The target, an actinomycete gentisate 1,2-dioxygenase: MDFRRSEPENLQREHGLDLKLLHPWPGLATPFRGAWCVLRPGDVTDRHQHREQELFIAMSGRAEVVVGGDTHVLEAGDLALMPGSVDHHIQNPHEEDFSYYAIWWDGIMAGEYLAEERPA

The starting binder, a nanobody (VHH): QVQLQESGGGLVQAGGSLRLSCAASGRTSSIFSMGWFRQAPGTEREFVAAIGWISGVTYYADSVKGRFTISIDKAKNTVYLQMNSLKPEDTAVYYCAAEDASKRIYGYYYWGQGTQVTVSS

This is the structural model for those sequences.
């Protein structure tokens, strides 16, 4: 087992939010990547579109996911799966921090993961 | 620290073909994937194609699927974009980009300088 304790003060400001990448993960390879993310009150992530599918796992607080012009509220315990190549962003118009995990993957990540398990 | 250098751009007639090259140097062991993007004047940079560094798994934008082929020569640390059946709409500066294995969030980390492709009608 590889264990990690939360380090809420050790975040990096990126793309309109504070985050910590989950990788590298010592001793484990995975076909996905991820980050622990915090949106402060008033934060809005950069809008972006990417080929990866992405899962948001809401941990505390609430925020709004904007997808194709539609808005959906995420609260603690909620899941949102973002299809690849869809324009989206997250915004926190509320008074408390919103925290979540983002997990993303695509066919290249799966292929690289499988290839690394069979080195030449 | 990865350095990317594009070459192979130029002027070509509609219906013609061109092959772009991107040589990677420096700490190439940190490369996860390589890709091509393009940007025409007055537009946002758009994704064209990508390939996994080890696996060779590919992705293509719908606008180029069937016409463009991305490939890799690992012995030369070089990625190619074969562009066939070129259209005036393909006119753009083409950028090579690379994803880092450990810093991959919301985009490509390393970028080349770009090479101009002009398709005349």

In the starting model, the binder's CDR1 and CDR2 loops lay against a target helix spanning Gly107 to Ala115. CDR3 reached the target's charged Arg51 and Glu52, its hydrophobic Leu19 and Leu21, and its His15 and His48. Residues are numbered sequentially along each chain, without an antibody numbering scheme.

All structures and outcomes here reflect a computational model's reading of the interface, and none was measured in a laboratory. Each candidate was built from, and compared with, the best design up to that point, called the current lead.

## Candidate 1: positions 32 and 33

The changes p.Phe32Leu/p.Ser33Leu altered CDR1. Phe32 had rested on target Ile108, Met109 and Glu112, while Ser33 grazed target Arg51 and Ile108. Predicted binding was reduced. The candidate could not be placed reliably, so neither lost aromatic surface nor added bulk could be singled out as the cause.

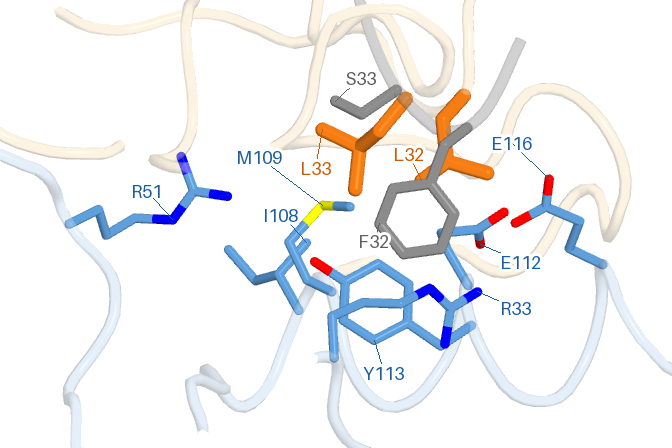
The p.Phe32Leu/p.Ser33Leu changes, with old side chains in gray, new ones in orange, and target residues including Arg51, Ile108, Met109 and Glu112 in blue. In every panel, a dashed line is a polar contact in that particular model; a bond that most other predictions lack is treated as absent in the text.

## Candidate 2: position 57

In CDR2, p.Val57Met lengthened a side chain that sat against target Gly107 and Ile108. The change was predicted to weaken binding. No dependable binding geometry emerged, though a compact valine may fit this close approach to the helix better than a long, flexible methionine.

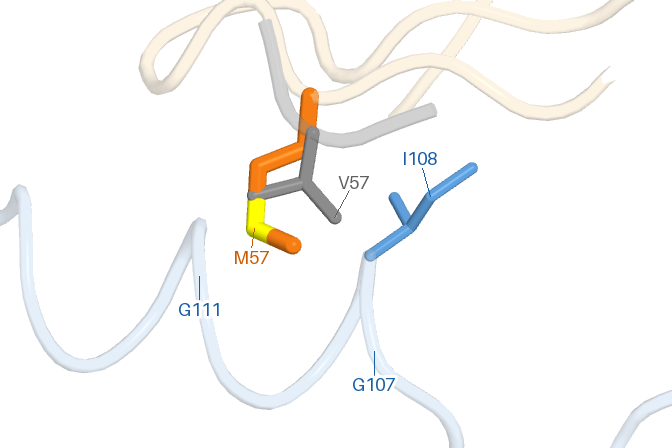
The p.Val57Met change beside target Gly107, Ile108 and Gly111.

## Candidate 3: position 106

The change p.Tyr106Glu put an acid in place of a CDR3 ring that touched target His15 and His48. The result was a predicted loss. The binder's placement became uncertain, perhaps because glutamate gave up ring packing and brought negative charge toward nearby target glutamates.

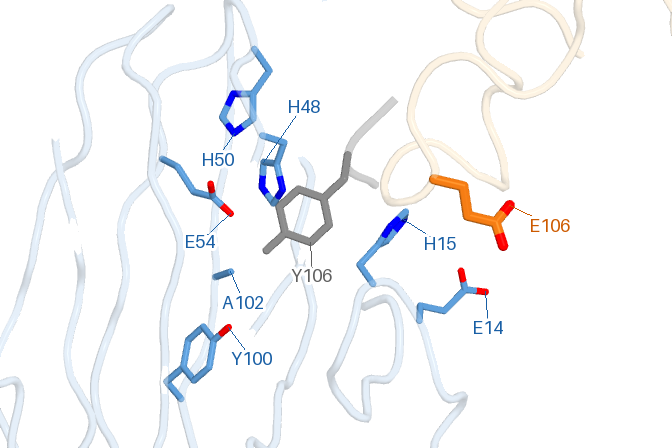
The p.Tyr106Glu variant laid onto the earlier pose, with target residues including His15, His48, His50 and Glu54.

## Candidate 4: position 52

With p.Gly52Ser, a small polar side chain was added where the CDR2 glycine had only brushed target Ile108 and Glu112. This was expected to reduce affinity. The model settled on no trustworthy arrangement. Glycine may have allowed a close approach or loop shape that a side chain disturbed.

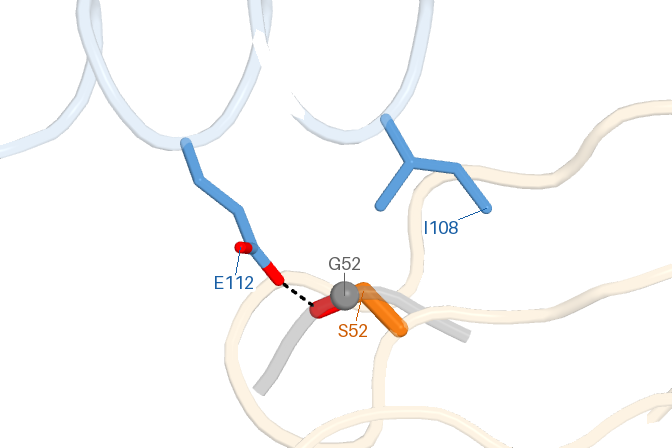
The p.Gly52Ser change near target Ile108 and Glu112.

## Candidate 5: position 100

The change p.Asp100Asn neutralized a CDR3 residue in marginal contact with target Arg33. Predicted binding was essentially unchanged, and the current lead was kept. Asn100 had no stable partner, although binder Tyr106 gained contact with target His50. The aspartate's charge apparently contributed little.

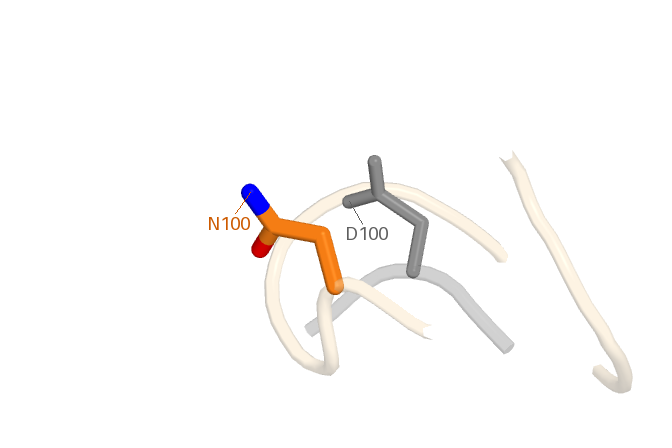
The p.Asp100Asn change, with no target residue near enough to draw.

## Candidate 6: position 52

In p.Gly52Asp, the glycine at the edge of target Ile108 and Glu112 became an acid. Predicted binding was reduced, and the complex could not be modelled with confidence. Repulsion from target Glu112 was possible, but the similar result with neutral serine suggested a shared problem of space or backbone shape.

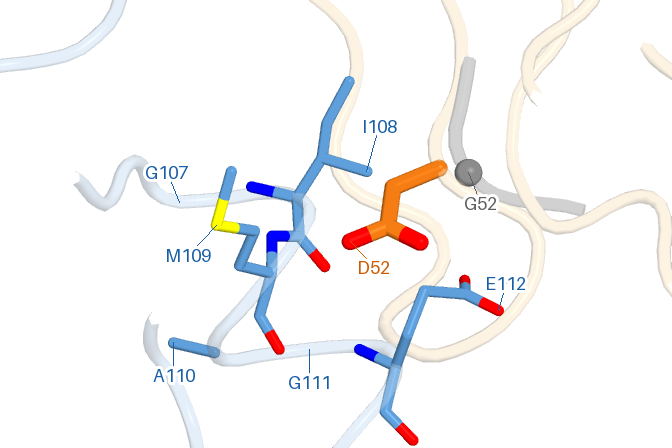
The p.Gly52Asp variant laid onto the earlier pose, beside target Gly107 through Glu112.

## Candidate 7: positions 32 and 55

The pair p.Phe32Ile/p.Ser55Thr introduced two beta-branched side chains. Phe32 had covered target Ile108, Met109 and Glu112, and Ser55 had touched target Gly111 and hydrogen-bonded to Glu112. Together they were predicted to weaken binding. No reliable contacts could be read. Branching might have fitted poorly against the helix, but the two effects were not separated.

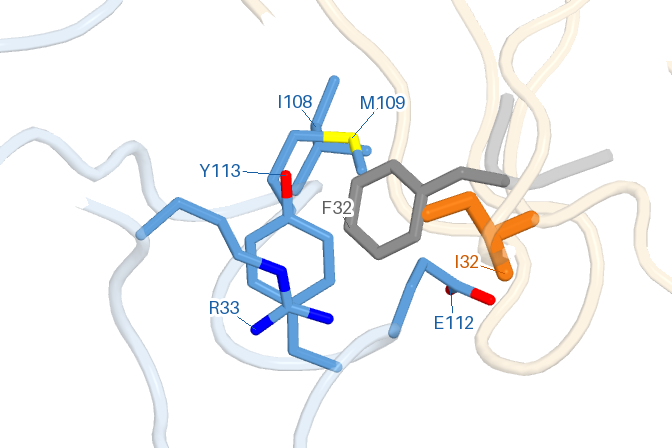
The p.Phe32Ile change with target Arg33, Ile108, Met109, Glu112 and Tyr113.

## Candidate 8: positions 54 and 108

The changes p.Ile54Val/p.Tyr108Phe trimmed two residues. Ile54 in CDR2 had touched target Ala115 and made a backbone hydrogen bond to Glu112, while Tyr108 in CDR3 hydrogen-bonded to target Arg51. Predicted binding was about the same, and neither change was retained.

Val54 preserved both interactions and also lay against target Glu112. Phe108, lacking the hydroxyl, only skimmed target Arg51, and binder Tyr106 picked up target His50. The lost hydrogen bond was probably either minor or offset by the new packing.

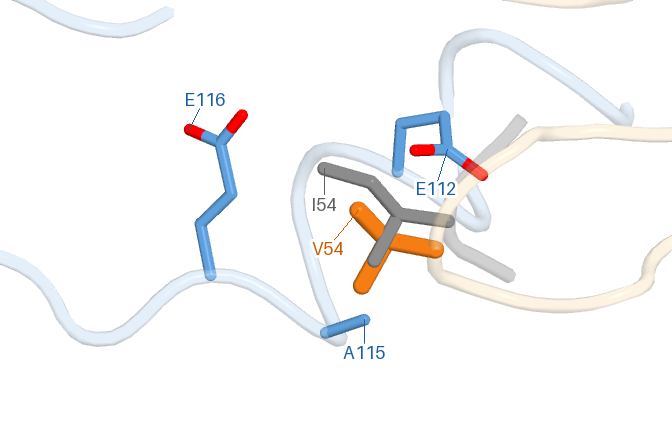
The p.Ile54Val change beside target Glu112, Ala115 and Glu116.

## Candidate 9: position 54

The change p.Ile54Leu moved the branch point of the residue that met target Ala115 and bonded through its backbone to Glu112. It was expected to enhance affinity, and this candidate became the current lead. Leu54 kept the hydrogen bond and shifted its packing from target Ala115 to Glu112. Valine had also reached Glu112, so leucine's particular shape probably mattered more than that contact alone.

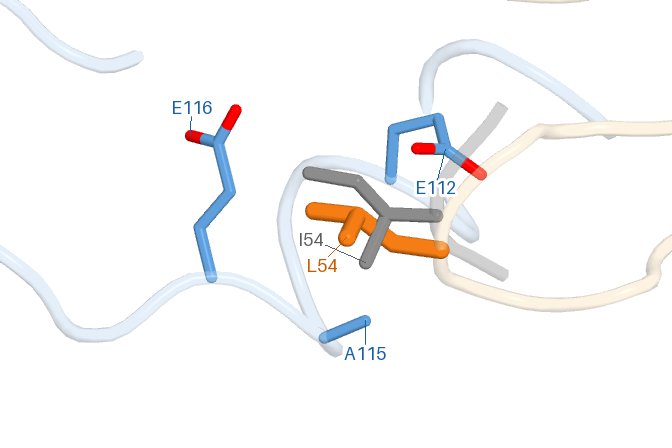
The p.Ile54Leu change beside target Glu112, Ala115 and Glu116.

## Candidate 10: position 104

In CDR3, p.Arg104Trp replaced an arginine that lay against target Arg33, positive charge beside positive charge. The result was a large predicted gain, and the change was carried forward.

The new tryptophan spread over target His23, Pro24 and Arg33. Binder Lys103 gained a backbone hydrogen bond to target Arg33, and binder Tyr106 gained a hydrogen bond and packing with target His48. The likely explanation combined relief of repulsion with a broad indole ring, well suited to lying against proline, histidine and arginine.

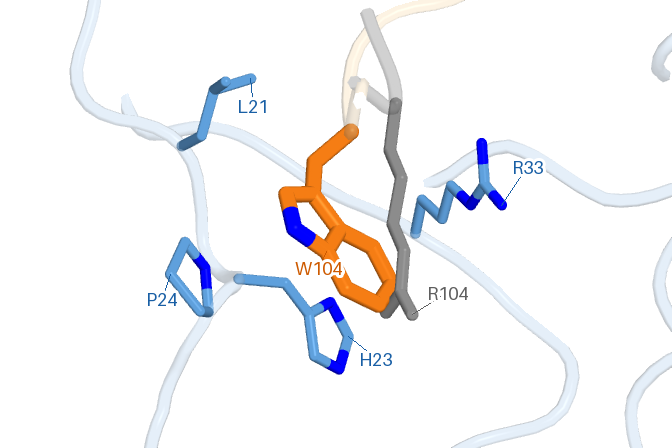
The p.Arg104Trp change with target Leu21, His23, Pro24 and Arg33.

## Candidate 11: position 54

The change p.Leu54Phe enlarged the leucine that rested on target Glu112 and hydrogen-bonded to it through the backbone. Predicted binding was sharply reduced.

Phe54 kept both interactions, so its own contacts did not explain the result. Elsewhere, binder Phe32 left target Arg33, and binder Tyr59 traded its hydrogen bond with target Ser85 for contacts with Asp106 and Gly107. The larger ring may have shifted how the binder sat on the helix.

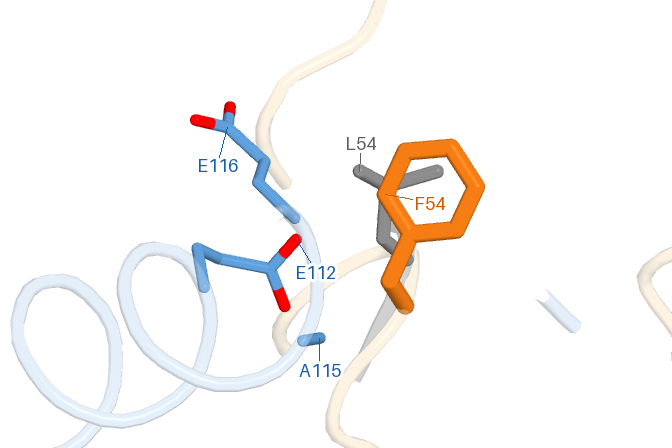
The p.Leu54Phe change beside target Glu112, Ala115 and Glu116.

## Candidate 12: position 33

With p.Ser33Gly, CDR1 gave up a side chain that only lightly touched target Arg51 and Ile108. A large predicted loss followed. Gly33 made no persistent contact, and binder Tyr59 moved from target Ser85 to Gly107. Serine's sparse contacts could hardly account for this, so it may instead have supported the loop's shape.

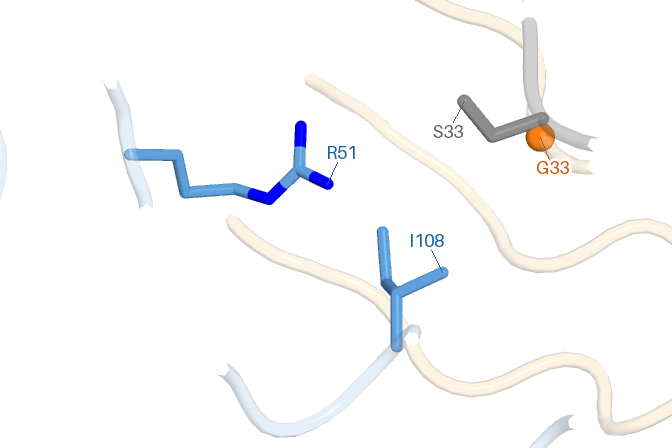
The p.Ser33Gly change near target Arg51 and Ile108.

## Candidate 13: positions 105 and 106

The changes p.Ile105Met/p.Tyr106His altered neighbours in CDR3. In the current lead, Ile105 touched target His15 and Leu21, while Tyr106 lay against target His48, His50 and Trp104 and hydrogen-bonded to His48. The pair was predicted to strengthen binding, and both changes were kept.

Met105 reached target His15, Leu19 and Trp104. His106 settled among target His50, Glu52 and Trp104, with a hydrogen bond to Glu52. Flexible methionine plausibly suited the largely hydrophobic patch, and histidine offered the acid a donor on a compact ring, but neither change was tested alone.

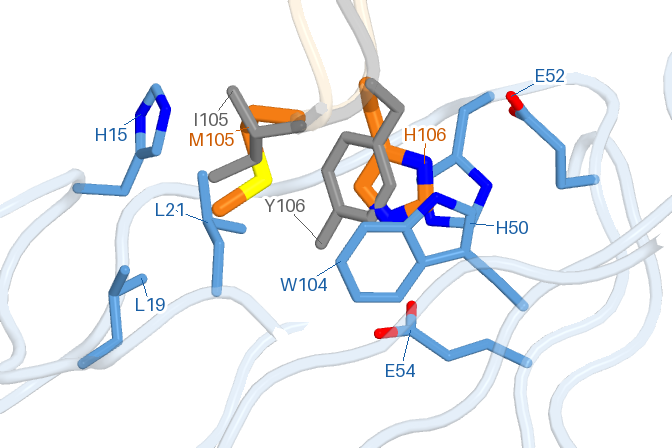
The p.Ile105Met/p.Tyr106His changes with target residues including His15, Leu19, His50, Glu52 and Trp104.

## Candidate 14: position 30

The change p.Ser30Arg added a positive charge at a CDR1 position with no lasting target contact. Predicted binding was effectively unchanged, so serine stayed. Arg30 also found no partner, as expected for a position outside the interface.

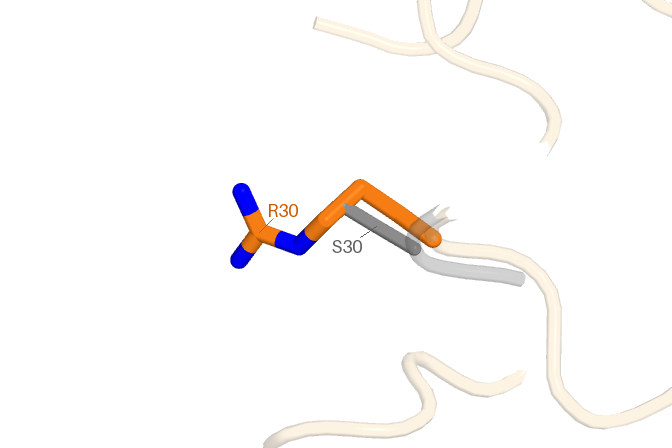
The p.Ser30Arg change, with no target residue near enough to draw.

## Candidate 15: position 32

Here p.Phe32Leu was made alone, replacing a ring that by then contacted target Arg33, Met109 and Glu112. It was expected to reduce affinity. Leu32 retained only target Glu112, and binder Tyr59 shifted from target Ser85 to Asp106 and Gly107. Leucine probably lacked the reach and flat face needed to span the patch.

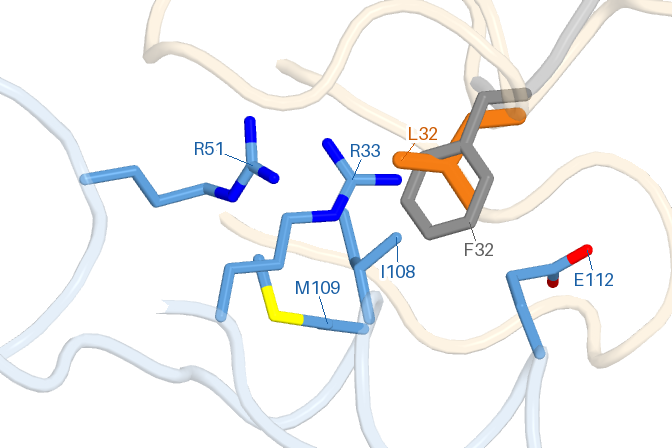
The p.Phe32Leu change with target Arg33, Arg51, Ile108, Met109 and Glu112.

## Candidate 16: positions 30 and 106

The pair p.Ser30Arg/p.His106Tyr changed the unengaged CDR1 serine and the histidine that met target His50, Glu52 and Trp104. It was predicted to weaken binding greatly.

Neither new residue held a target contact. Binder Glu99 lost its salt bridge to target Arg51, binder Phe32 left target Arg33, and binder Tyr59 again moved off target Ser85. Since p.Ser30Arg alone had been neutral, tyrosine was the likely cause. It had fitted earlier beside Ile105, so its fit may have depended on that neighbour.

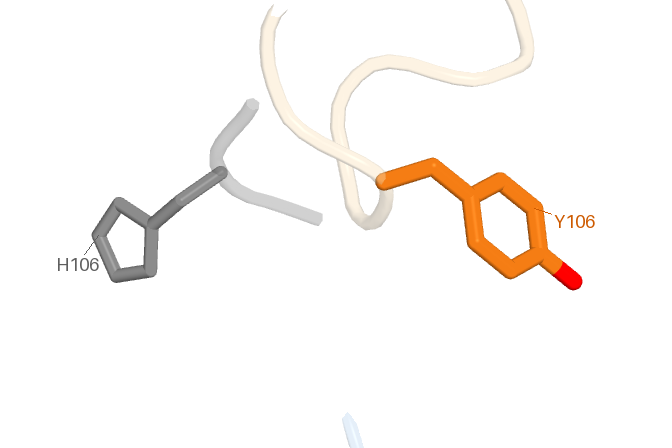
The p.His106Tyr change, with the old binder laid onto the new pose and no target residue near enough to draw.

## Candidate 17: position 59

The change p.Tyr59Gly removed a CDR2 ring that leaned on target Arg51 and hydrogen-bonded to Ser85. Predicted binding was about unchanged, and the current lead stood.

Gly59 merely grazed target Ile108, while binder Phe47 met target Arg51, perhaps compensating for the ring. Binder Glu44 approached the like-charged target Asp87, and binder Leu54 and His106 lost packing with target Glu112 and Glu52, respectively. The tyrosine appeared dispensable, so its earlier movements may have been symptoms of a shifted binder.

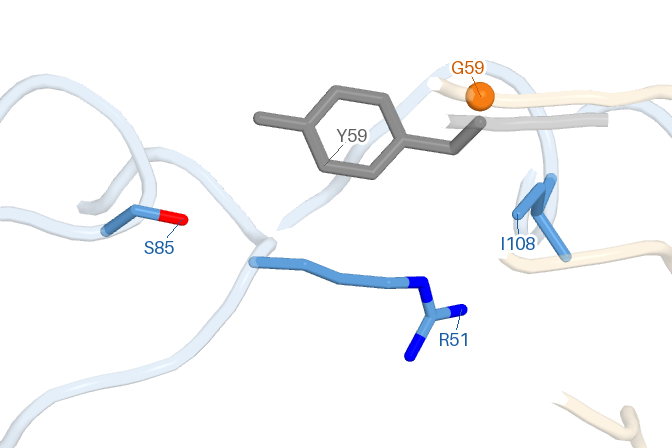
The p.Tyr59Gly change with target Arg51, Ser85 and Ile108.

## The resulting design

The best design overall was candidate 13: QVQLQESGGGLVQAGGSLRLSCAASGRTSSIFSMGWFRQAPGTEREFVAAIGWLSGVTYYADSVKGRFTISIDKAKNTVYLQMNSLKPEDTAVYYCAAEDASKWMHGYYYWGQGTQVTVSS

It carried p.Ile54Leu/p.Arg104Trp/p.Ile105Met/p.Tyr106His. Predicted binding was greatly improved over the start, and the interface was modelled with confidence.

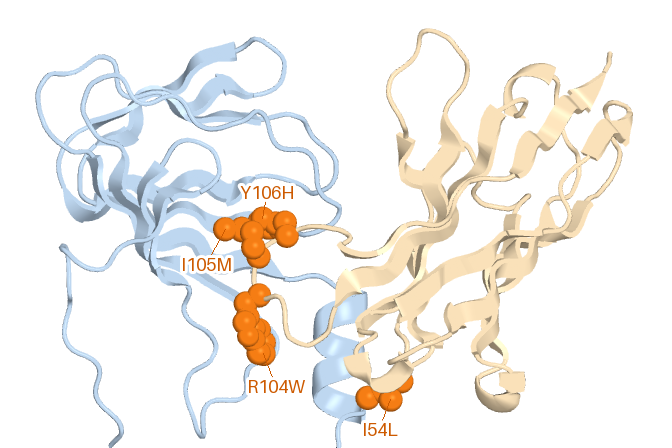
The whole final complex, with the target in pale blue, the binder in pale orange and side chains that differ from the start as orange spheres.

In CDR3, the predictions favored tryptophan at binder position 104, against target His23, Pro24 and Arg33. They also favored flexible, hydrophobic Met105 paired with hydrogen-bonding His106, which together reached target Leu19, Glu52 and Trp104. Along the target helix, they favored the binder's aromatic Phe32, aliphatic Leu54 and compact Val57, with binder residues 53 to 55 hydrogen-bonding to target Glu112. Modelled salt bridges joined binder Glu99 and Glu44 to target Arg51 and Arg47, respectively, though neither glutamate was varied.

Within the binder, the predictions disfavored arginine at 104, phenylalanine at 54, leucine at 32 and methionine at 57. At 106 they disfavored glutamate, and also tyrosine when methionine occupied 105. They tolerated the changes tried at 30, 59 and 100, but favored leaving Ser33 and Gly52 alone, although both made only faint contact with the target.